# Designing a minibinder against a bacterial MobA-like protein

The target was a bacterial MobA-like NTP transferase domain-containing protein: MTDGPIVIVLAAGRGTRFRTSGGDGSKLQADLHGKPVLDHVLAAVERSGLKHHVVRSADSDGMADSIAAGVRATATASGWLILPGDLPLIGEMSLHRVAKALAEQPVVVPTFEGNRGHPVGFARECFDALAALSGEAGAASVVQRYREQGRALLLPLDDPGILTDIDTLDDLQRVRDLLAVAR

The starting design was a 90-residue minibinder: MKSKKDLKRQIRRELKRELKILRSKKFKEMNSPRDRAYILFFMYQLRKNFKEGKLNFDESIKFLKEIFKGTPSSYIEAFLKALKKLKKSQ

Computed backbone of the complex, before any changes:
Amino acid sequence: MTDGPIVIVLAAGRGTRFRTSGGDGSKLQADLHGKPVLDHVLAAVERSGLKHHVVRSADSDGMADSIAAGVRATATASGWLILPGDLPLIGEMSLHRVAKALAEQPVVVPTFEGNRGHPVGFARECFDALAALSGEAGAASVVQRYREQGRALLLPLDDPGILTDIDTLDDLQRVRDLLAVAR
Amino acid sequence: MKSKKDLKRQIRRELKRELKILRSKKFKEMNSPRDRAYILFFMYQLRKNFKEGKLNFDESIKFLKEIFKGTPSSYIEAFLKALKKLKKSQ
Repeated sequence: MTDGPIVIVLAAGRGTRFRTSGGDGSKLQADLHGKPVLDHVLAAVERSGLKHHVVRSADSDGMADSIAAGVRATATASGWLILPGDLPLIGEMSLHRVAKALAEQPVVVPTFEGNRGHPVGFARECFDALAALSGEAGAASVVQRYREQGRALLLPLDDPGILTDIDTLDDLQRVRDLLAVAR
Repeated sequence: MKSKKDLKRQIRRELKRELKILRSKKFKEMNSPRDRAYILFFMYQLRKNFKEGKLNFDESIKFLKEIFKGTPSSYIEAFLKALKKLKKSQ
């Protein structure tokens, strides 16, 4: 597939901090105004018009393993946007902005108010590095390497939704309250 | 009594002021980046809904009071009053 980057939605996590905080069951399946947290993320991806692949494997040992699995499963893509499945407030325009910016630099890290967020974009040349990832750390080493070479773009966005992940029950309750106001 | 157009101008001015406060050094020092992102998400949505004529006044007023609970400010009181007046004029 050569039409543009594909969004890899990471949905394999266990949500340990969510359960420790008193959450019941899987955080990605937790109800958020009538549909699961994950489905809010997928709806934003659908609104973006970008193609996507969801990594749902319960057998993944870590974030880096999930990224590598998703990248290998989409080996013909021209690039990848790595998006955790726990960002129900993510804006579709943020996905577009990161995807477009891959024409300028091979690694794109969106920021909000100077803080790094999601999705992180990777161009085709990153395939081998991403496909070789393993363990818990995600793609941070790939991002660091490209930053040191001056080949990573920090992309300022005006979307706080790139930072508002759900880790705990309190986070879920806060998002529920925000969506009641936003709707 | 102010006209509807004057109330909208006041509300735009108050939104600008509140967004500046939320980006201040003091507010950044008191709140994590994630907590600030949650509050700013609300403020951006409130601004968008206001521009589009779709503001949920009751929920917006409730959330504003919670964000600024324990922070006496004539600006928040003026902002809340202008929102309530605009609600009644709708």

The site on the target combined hydrophobic surface (L89, F112, P160, L163, V175, L178 and V181) with charged residues, including E113, D158, D165, D167, D171 and R174. The binder met it mainly with helix 3, supported by helices 1 and 4. All structures and binding effects described here were computed, not measured. Each step changed the best design so far, called the parent.

Step 1. Y38W enlarged a helix 3 residue that lay against target T164, R174, V175 and L178 and hydrogen-bonded to the D165 backbone. The variant was predicted to be a far poorer binder than the parent and was dropped. No reliable bound arrangement emerged, perhaps because the indole was too bulky for this space.

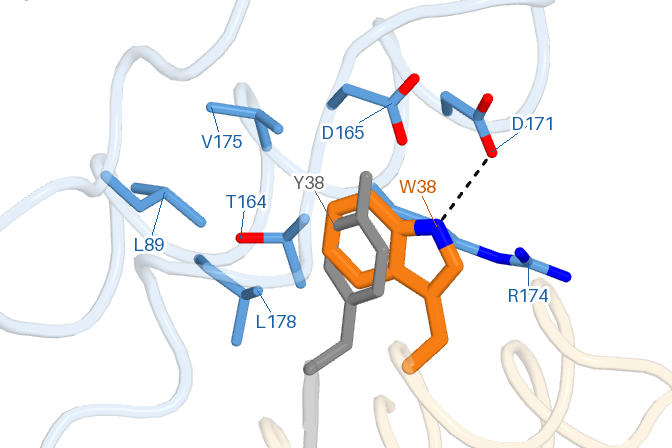
Y38W near target T164, D165, R174 and V175, with the old side chain gray, the new one orange and target residues blue. Dashes in these pictures mark polar contacts in a single prediction; the text goes by what most predictions agree on, which may be fewer bonds.

Step 2. Y38F removed the hydroxyl from the same tyrosine, which had bonded to the target's D165 backbone. Versus the parent, this variant was predicted to be the stronger binder, and it became the new parent. F38 lost the hydrogen bond and nestled against target T164, D171, R174 and V175. The space seemed to suit a plain phenyl ring, possibly because burying the hydroxyl cost more than its bond repaid.

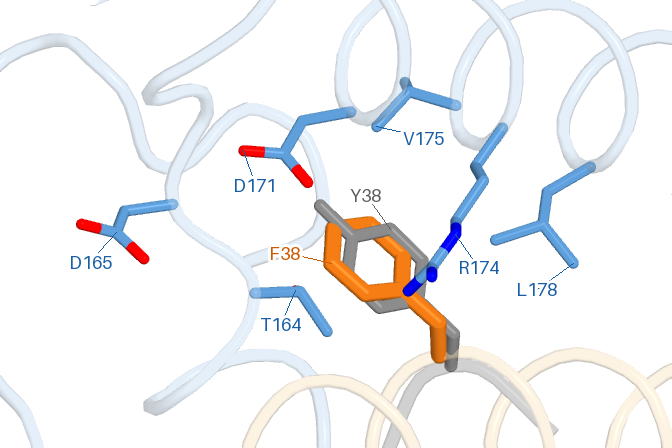
Y38F among target T164, D171, R174 and V175.

Step 3. R34K/Y44H altered two helix 3 residues. R34 had formed salt bridges with target D165 and D171, while Y44 had hydrogen-bonded to target D158 and rested on P160. With these changes the modelled complex weakened, and the parent stayed. K34 added a salt bridge to target D167, but H44 only grazed D158 and P160. That suggested the smaller ring was at fault, although this step could not separate the changes.

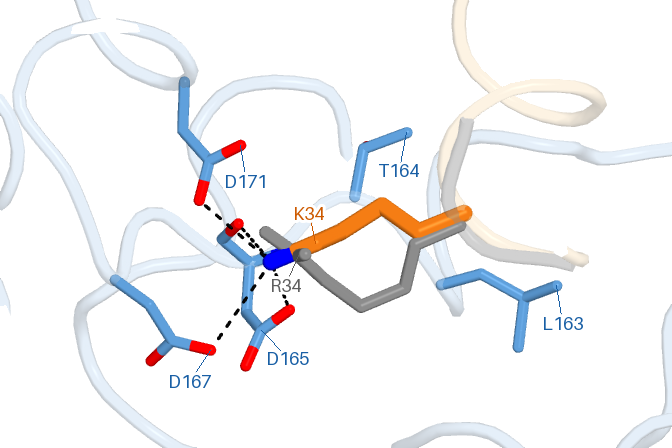
R34K beside target D165, D167 and D171.

Step 4. Y44H alone replaced the tyrosine that met target D158 and P160. In the prediction it appeared to impair binding severely, and it was discarded. The binder could not be placed with confidence. Histidine probably lacked the reach and surface that let tyrosine engage both the aspartate and the proline.

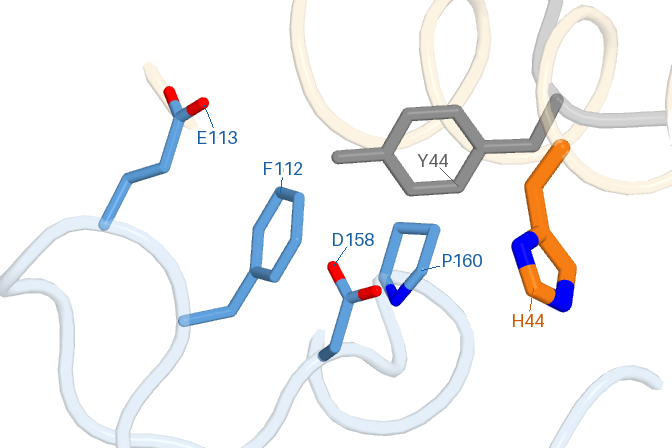
Y44H near target F112, D158 and P160.

Step 5. A37I/Y44H/F63A combined that histidine with changes to A37, which touched target P160 and L163, and to helix 4's F63, which touched target D177 and L178. The result was expected to bind more poorly than the parent and was not kept. I37 met target L163 and T164, H44 met F112, D158 and P160, and A63 scarcely reached D177 and V181. Shrinking two aromatic side chains may have cost packing, but no single change could be blamed.

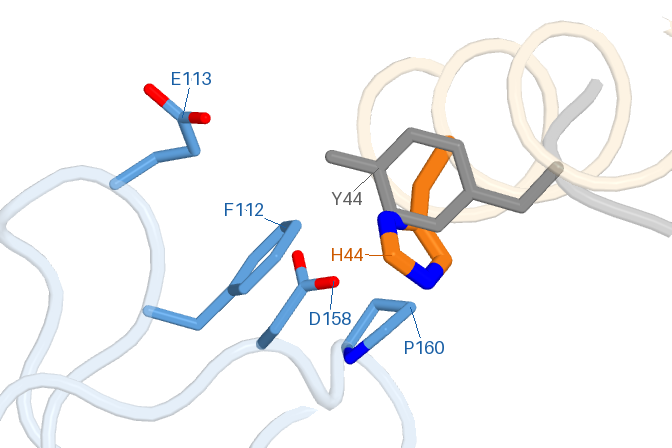
Y44H, from the triple change, with target F112, D158 and P160.

Step 6. K51A/E52S removed two charges from helix 3, at positions with no lasting target contact. Versus the parent, the variant was computed to be much the weaker binder, and it was rejected. It had no dependable docked structure, and the contacts did not explain why.

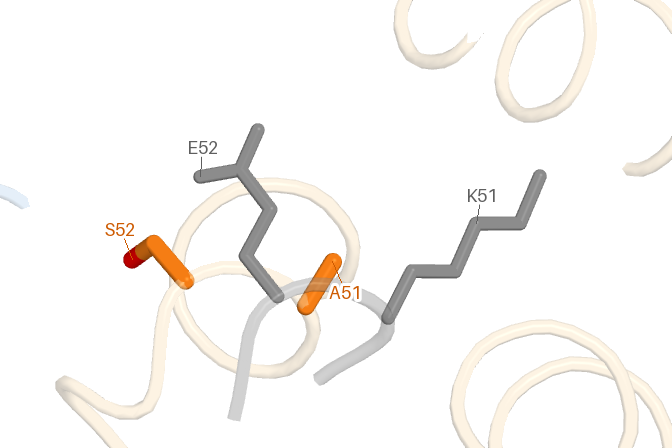
K51A/E52S, with no target residue near enough to draw.

Step 7. P33K replaced a helix 3 proline that leaned on target N115. The complex was predicted to hold about as well as before, so the parent was retained. K33 merely brushed target R116. Elsewhere, binder R34 gained a salt bridge to target D167 while binder R36 lost one to E113, and some packing shifted. Gains and losses may have cancelled.

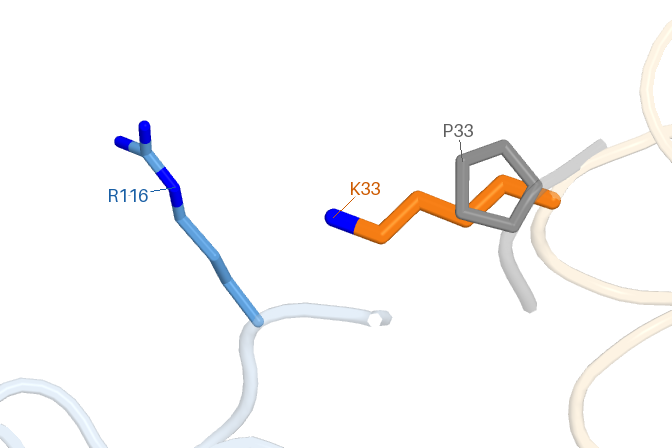
P33K near target R116, with the old binder laid onto the new pose.

Step 8. A37I/F41A/S60N changed three binder residues. A37 had touched target P160 and L163, F41 had covered L89, P160 and L178, and helix 4's S60 had just reached V181. The combination appeared to impair modelled binding and was dropped. I37 kept only target L163 and A41 only P160, although N60 settled against V181. Losing the ring over the two leucines was a plausible cause, but it was not tested alone.

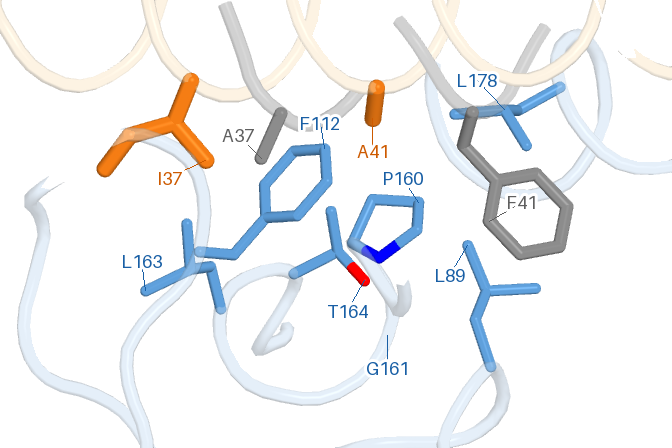
F41A and A37I with target L89, P160, L163 and L178.

Step 9. D35E/A37L lengthened both the aspartate paired with target R174 and the alanine facing target P160 and L163. This was predicted to be a far poorer binder, leaving the parent in place. No trustworthy complex was obtained. Leucine may have crowded a close approach between the chains, or glutamate may have misplaced the charge.

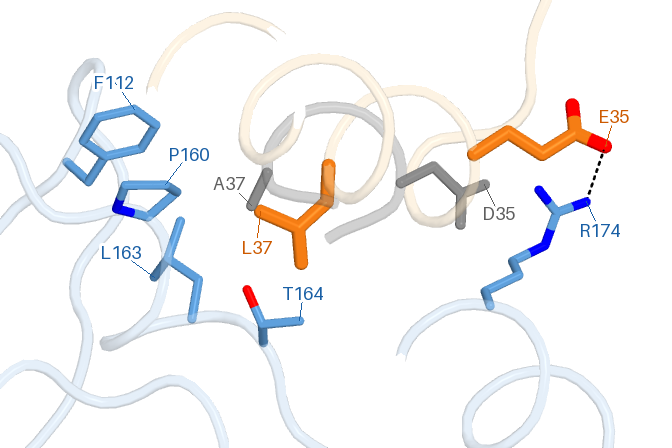
D35E/A37L with target P160, L163 and R174.

Step 10. R34K/F41Y exchanged the arginine paired with target D165 and D171 and added a hydroxyl to the ring over target L89, P160 and L178. Versus the parent, the variant was expected to bind more strongly, and both changes were carried forward. K34 bridged target D165, D167 and D171, packed against D165 and preserved a hydrogen bond to its backbone. Y41 kept the old ring's partners, and binder F63 gained contact with target V181. Fuller pairing with the acidic cluster may have helped, though neither change was isolated.

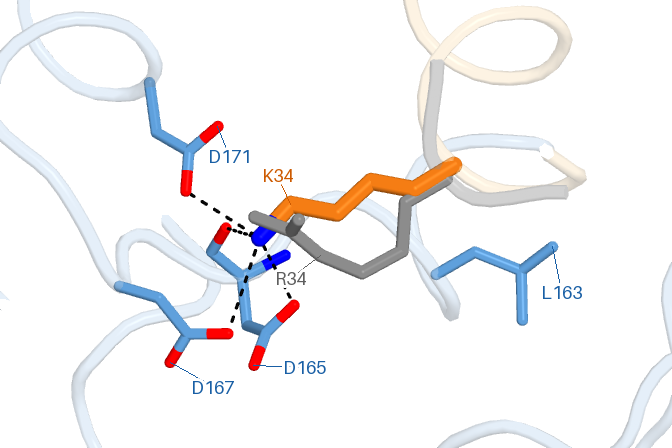
R34K with target L163, D165, D167 and D171.

Step 11. K34P/A37W replaced the lysine at that acidic cluster and the alanine against target P160 and L163. Owing to the pair, the computed complex weakened greatly, and the parent stayed. No convincing binding position was found. Proline cannot form salt bridges and tryptophan needs far more room than alanine, so either could have been responsible.

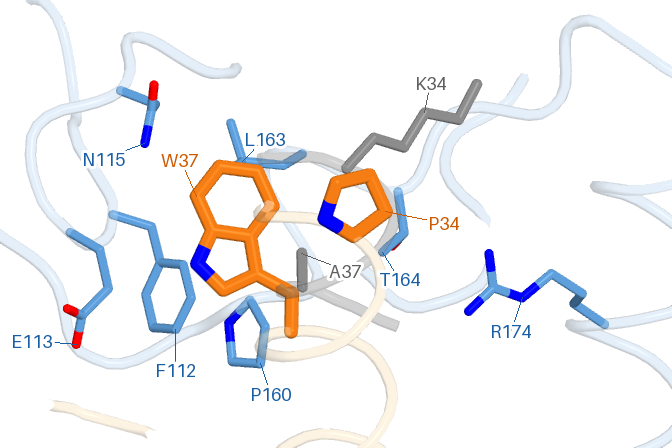
K34P/A37W laid onto the earlier design's pose, near target F112, P160 and L163.

Step 12. Q45I put a branched hydrophobic side chain where a helix 3 glutamine touched target A182. It appeared to impair predicted binding and was not kept. I45 reached both target V181 and A182, but the binder lost R36's salt bridge to E113, Y44's hydrogen bond to D158 and K34's packing against D165. The stiffer isoleucine may have suited this spot less well than flexible, polar glutamine.

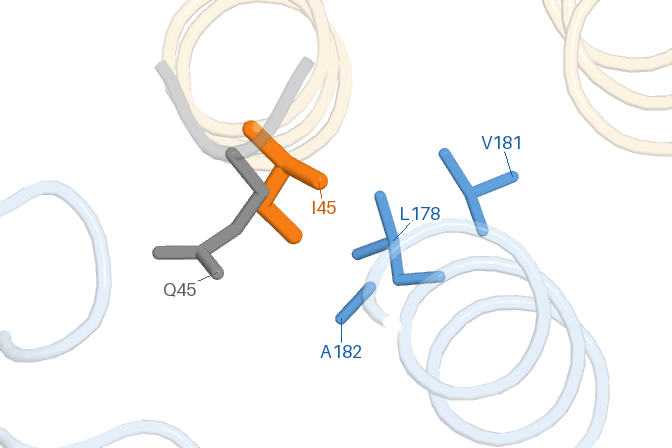
Q45I beside target L178, V181 and A182.

Step 13. Y41W/F63H/E66S spanned helices 3 and 4. Y41 had covered target L89, P160 and L178, F63 had touched target D177, L178 and V181, and E66 had no steady partner. The variant was predicted to be a better binder and became the parent. W41 retained its packing, reached target A182 and hydrogen-bonded to the L89 backbone. H63 and S66 both hydrogen-bonded to target D177, while binder I67 gained a backbone hydrogen bond to R174 and contact with L178. The binder gave up K28's salt bridge to target E113 and E59's contact with V181. The new hydrogen bonds, and removal of a negative charge near D177, probably outweighed those losses, with the credit belonging to the set.

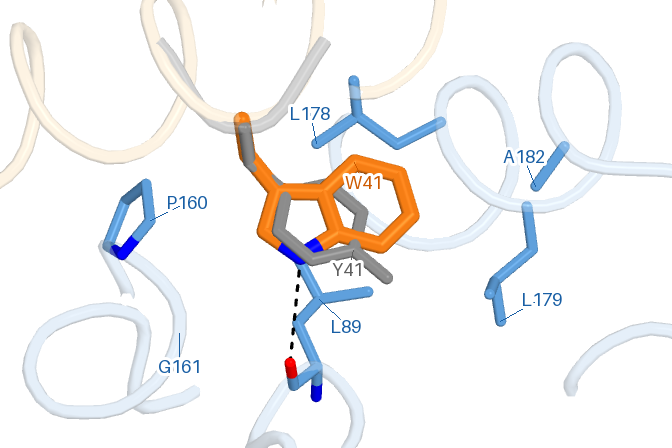
Y41W among target L89, P160, L178 and A182.

Step 14. Q45I/S60N revisited the glutamine on target A182 and the serine that skimmed target V181. Versus the parent, it was modelled as the weaker binder and set aside. I45 again added target V181, while N60 made only glancing contact with it. As in step 12, extra hydrophobic contact at position 45 came without a predicted benefit.

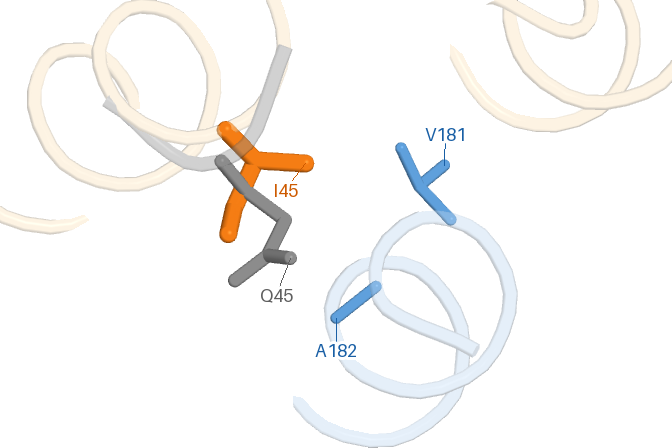
Q45I next to target V181 and A182.

Step 15. Q10L/R13E/S60N changed two helix 1 residues without steady target contacts, plus the serine near target V181. The predicted complex weakened sharply, and the parent stood. L10 and E13 still had no steady partners, and N60 rested on V181. Among other shifts, binder R36 lost its salt bridge to target E113 and binder F38 its contact with D171. These differences hardly explained so large a drop, although reversing a positive charge might have been unfavorable against an acidic site.

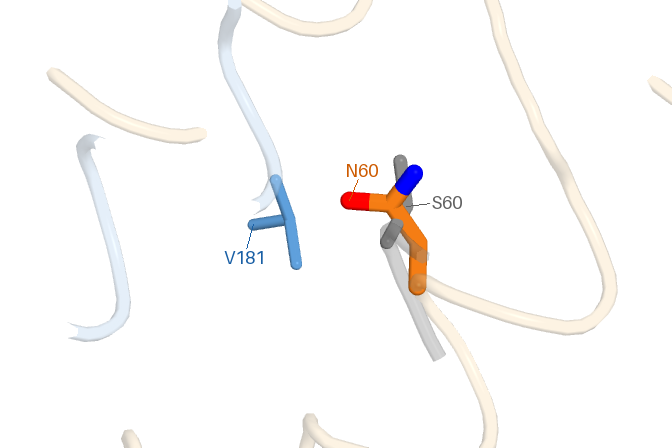
S60N beside target V181.

The best design came from step 13, carried R34K/Y38F/F41W/F63H/E66S, and was predicted to bind far better than the start: MKSKKDLKRQIRRELKRELKILRSKKFKEMNSPKDRAFILWFMYQLRKNFKEGKLNFDESIKHLKSIFKGTPSSYIEAFLKALKKLKKSQ

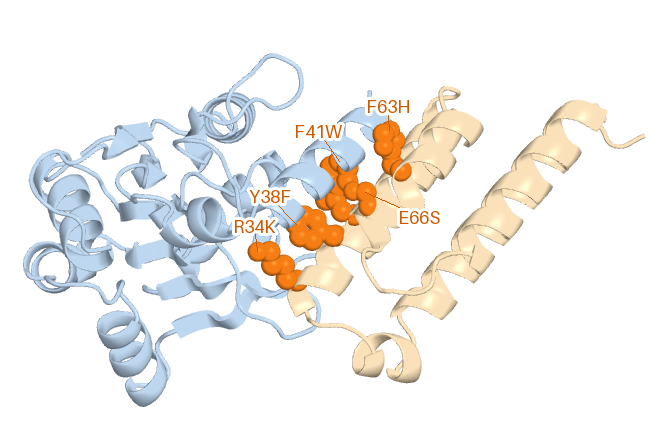
The final complex, with the target pale blue, the binder pale orange and side chains that differ from the start as orange spheres.

For this target, the predictions favored an aromatic face on binder helix 3: phenylalanine at 38 against target T164, R174 and V175, tryptophan at 41 over L89, P160 and L178, and tyrosine at 44 reaching D158. Around it they favored complementary charges, with binder K34 at target D165, D167 and D171, binder D35 at R174, and binder R23 and R36 at E113. On helix 4, the preferred design offered target D177 hydrogen bonds from H63 and S66. The choices at 34, 41, 63 and 66 were supported only in combinations.

The predictions disfavored tryptophan at binder position 38, histidine at 44 and isoleucine at 45. Every variant that enlarged A37 also fared worse, though always alongside other changes. Even binder residues without steady target contacts were not safe to alter freely, since the variants changing K51 and E52, or Q10 and R13, showed large predicted losses.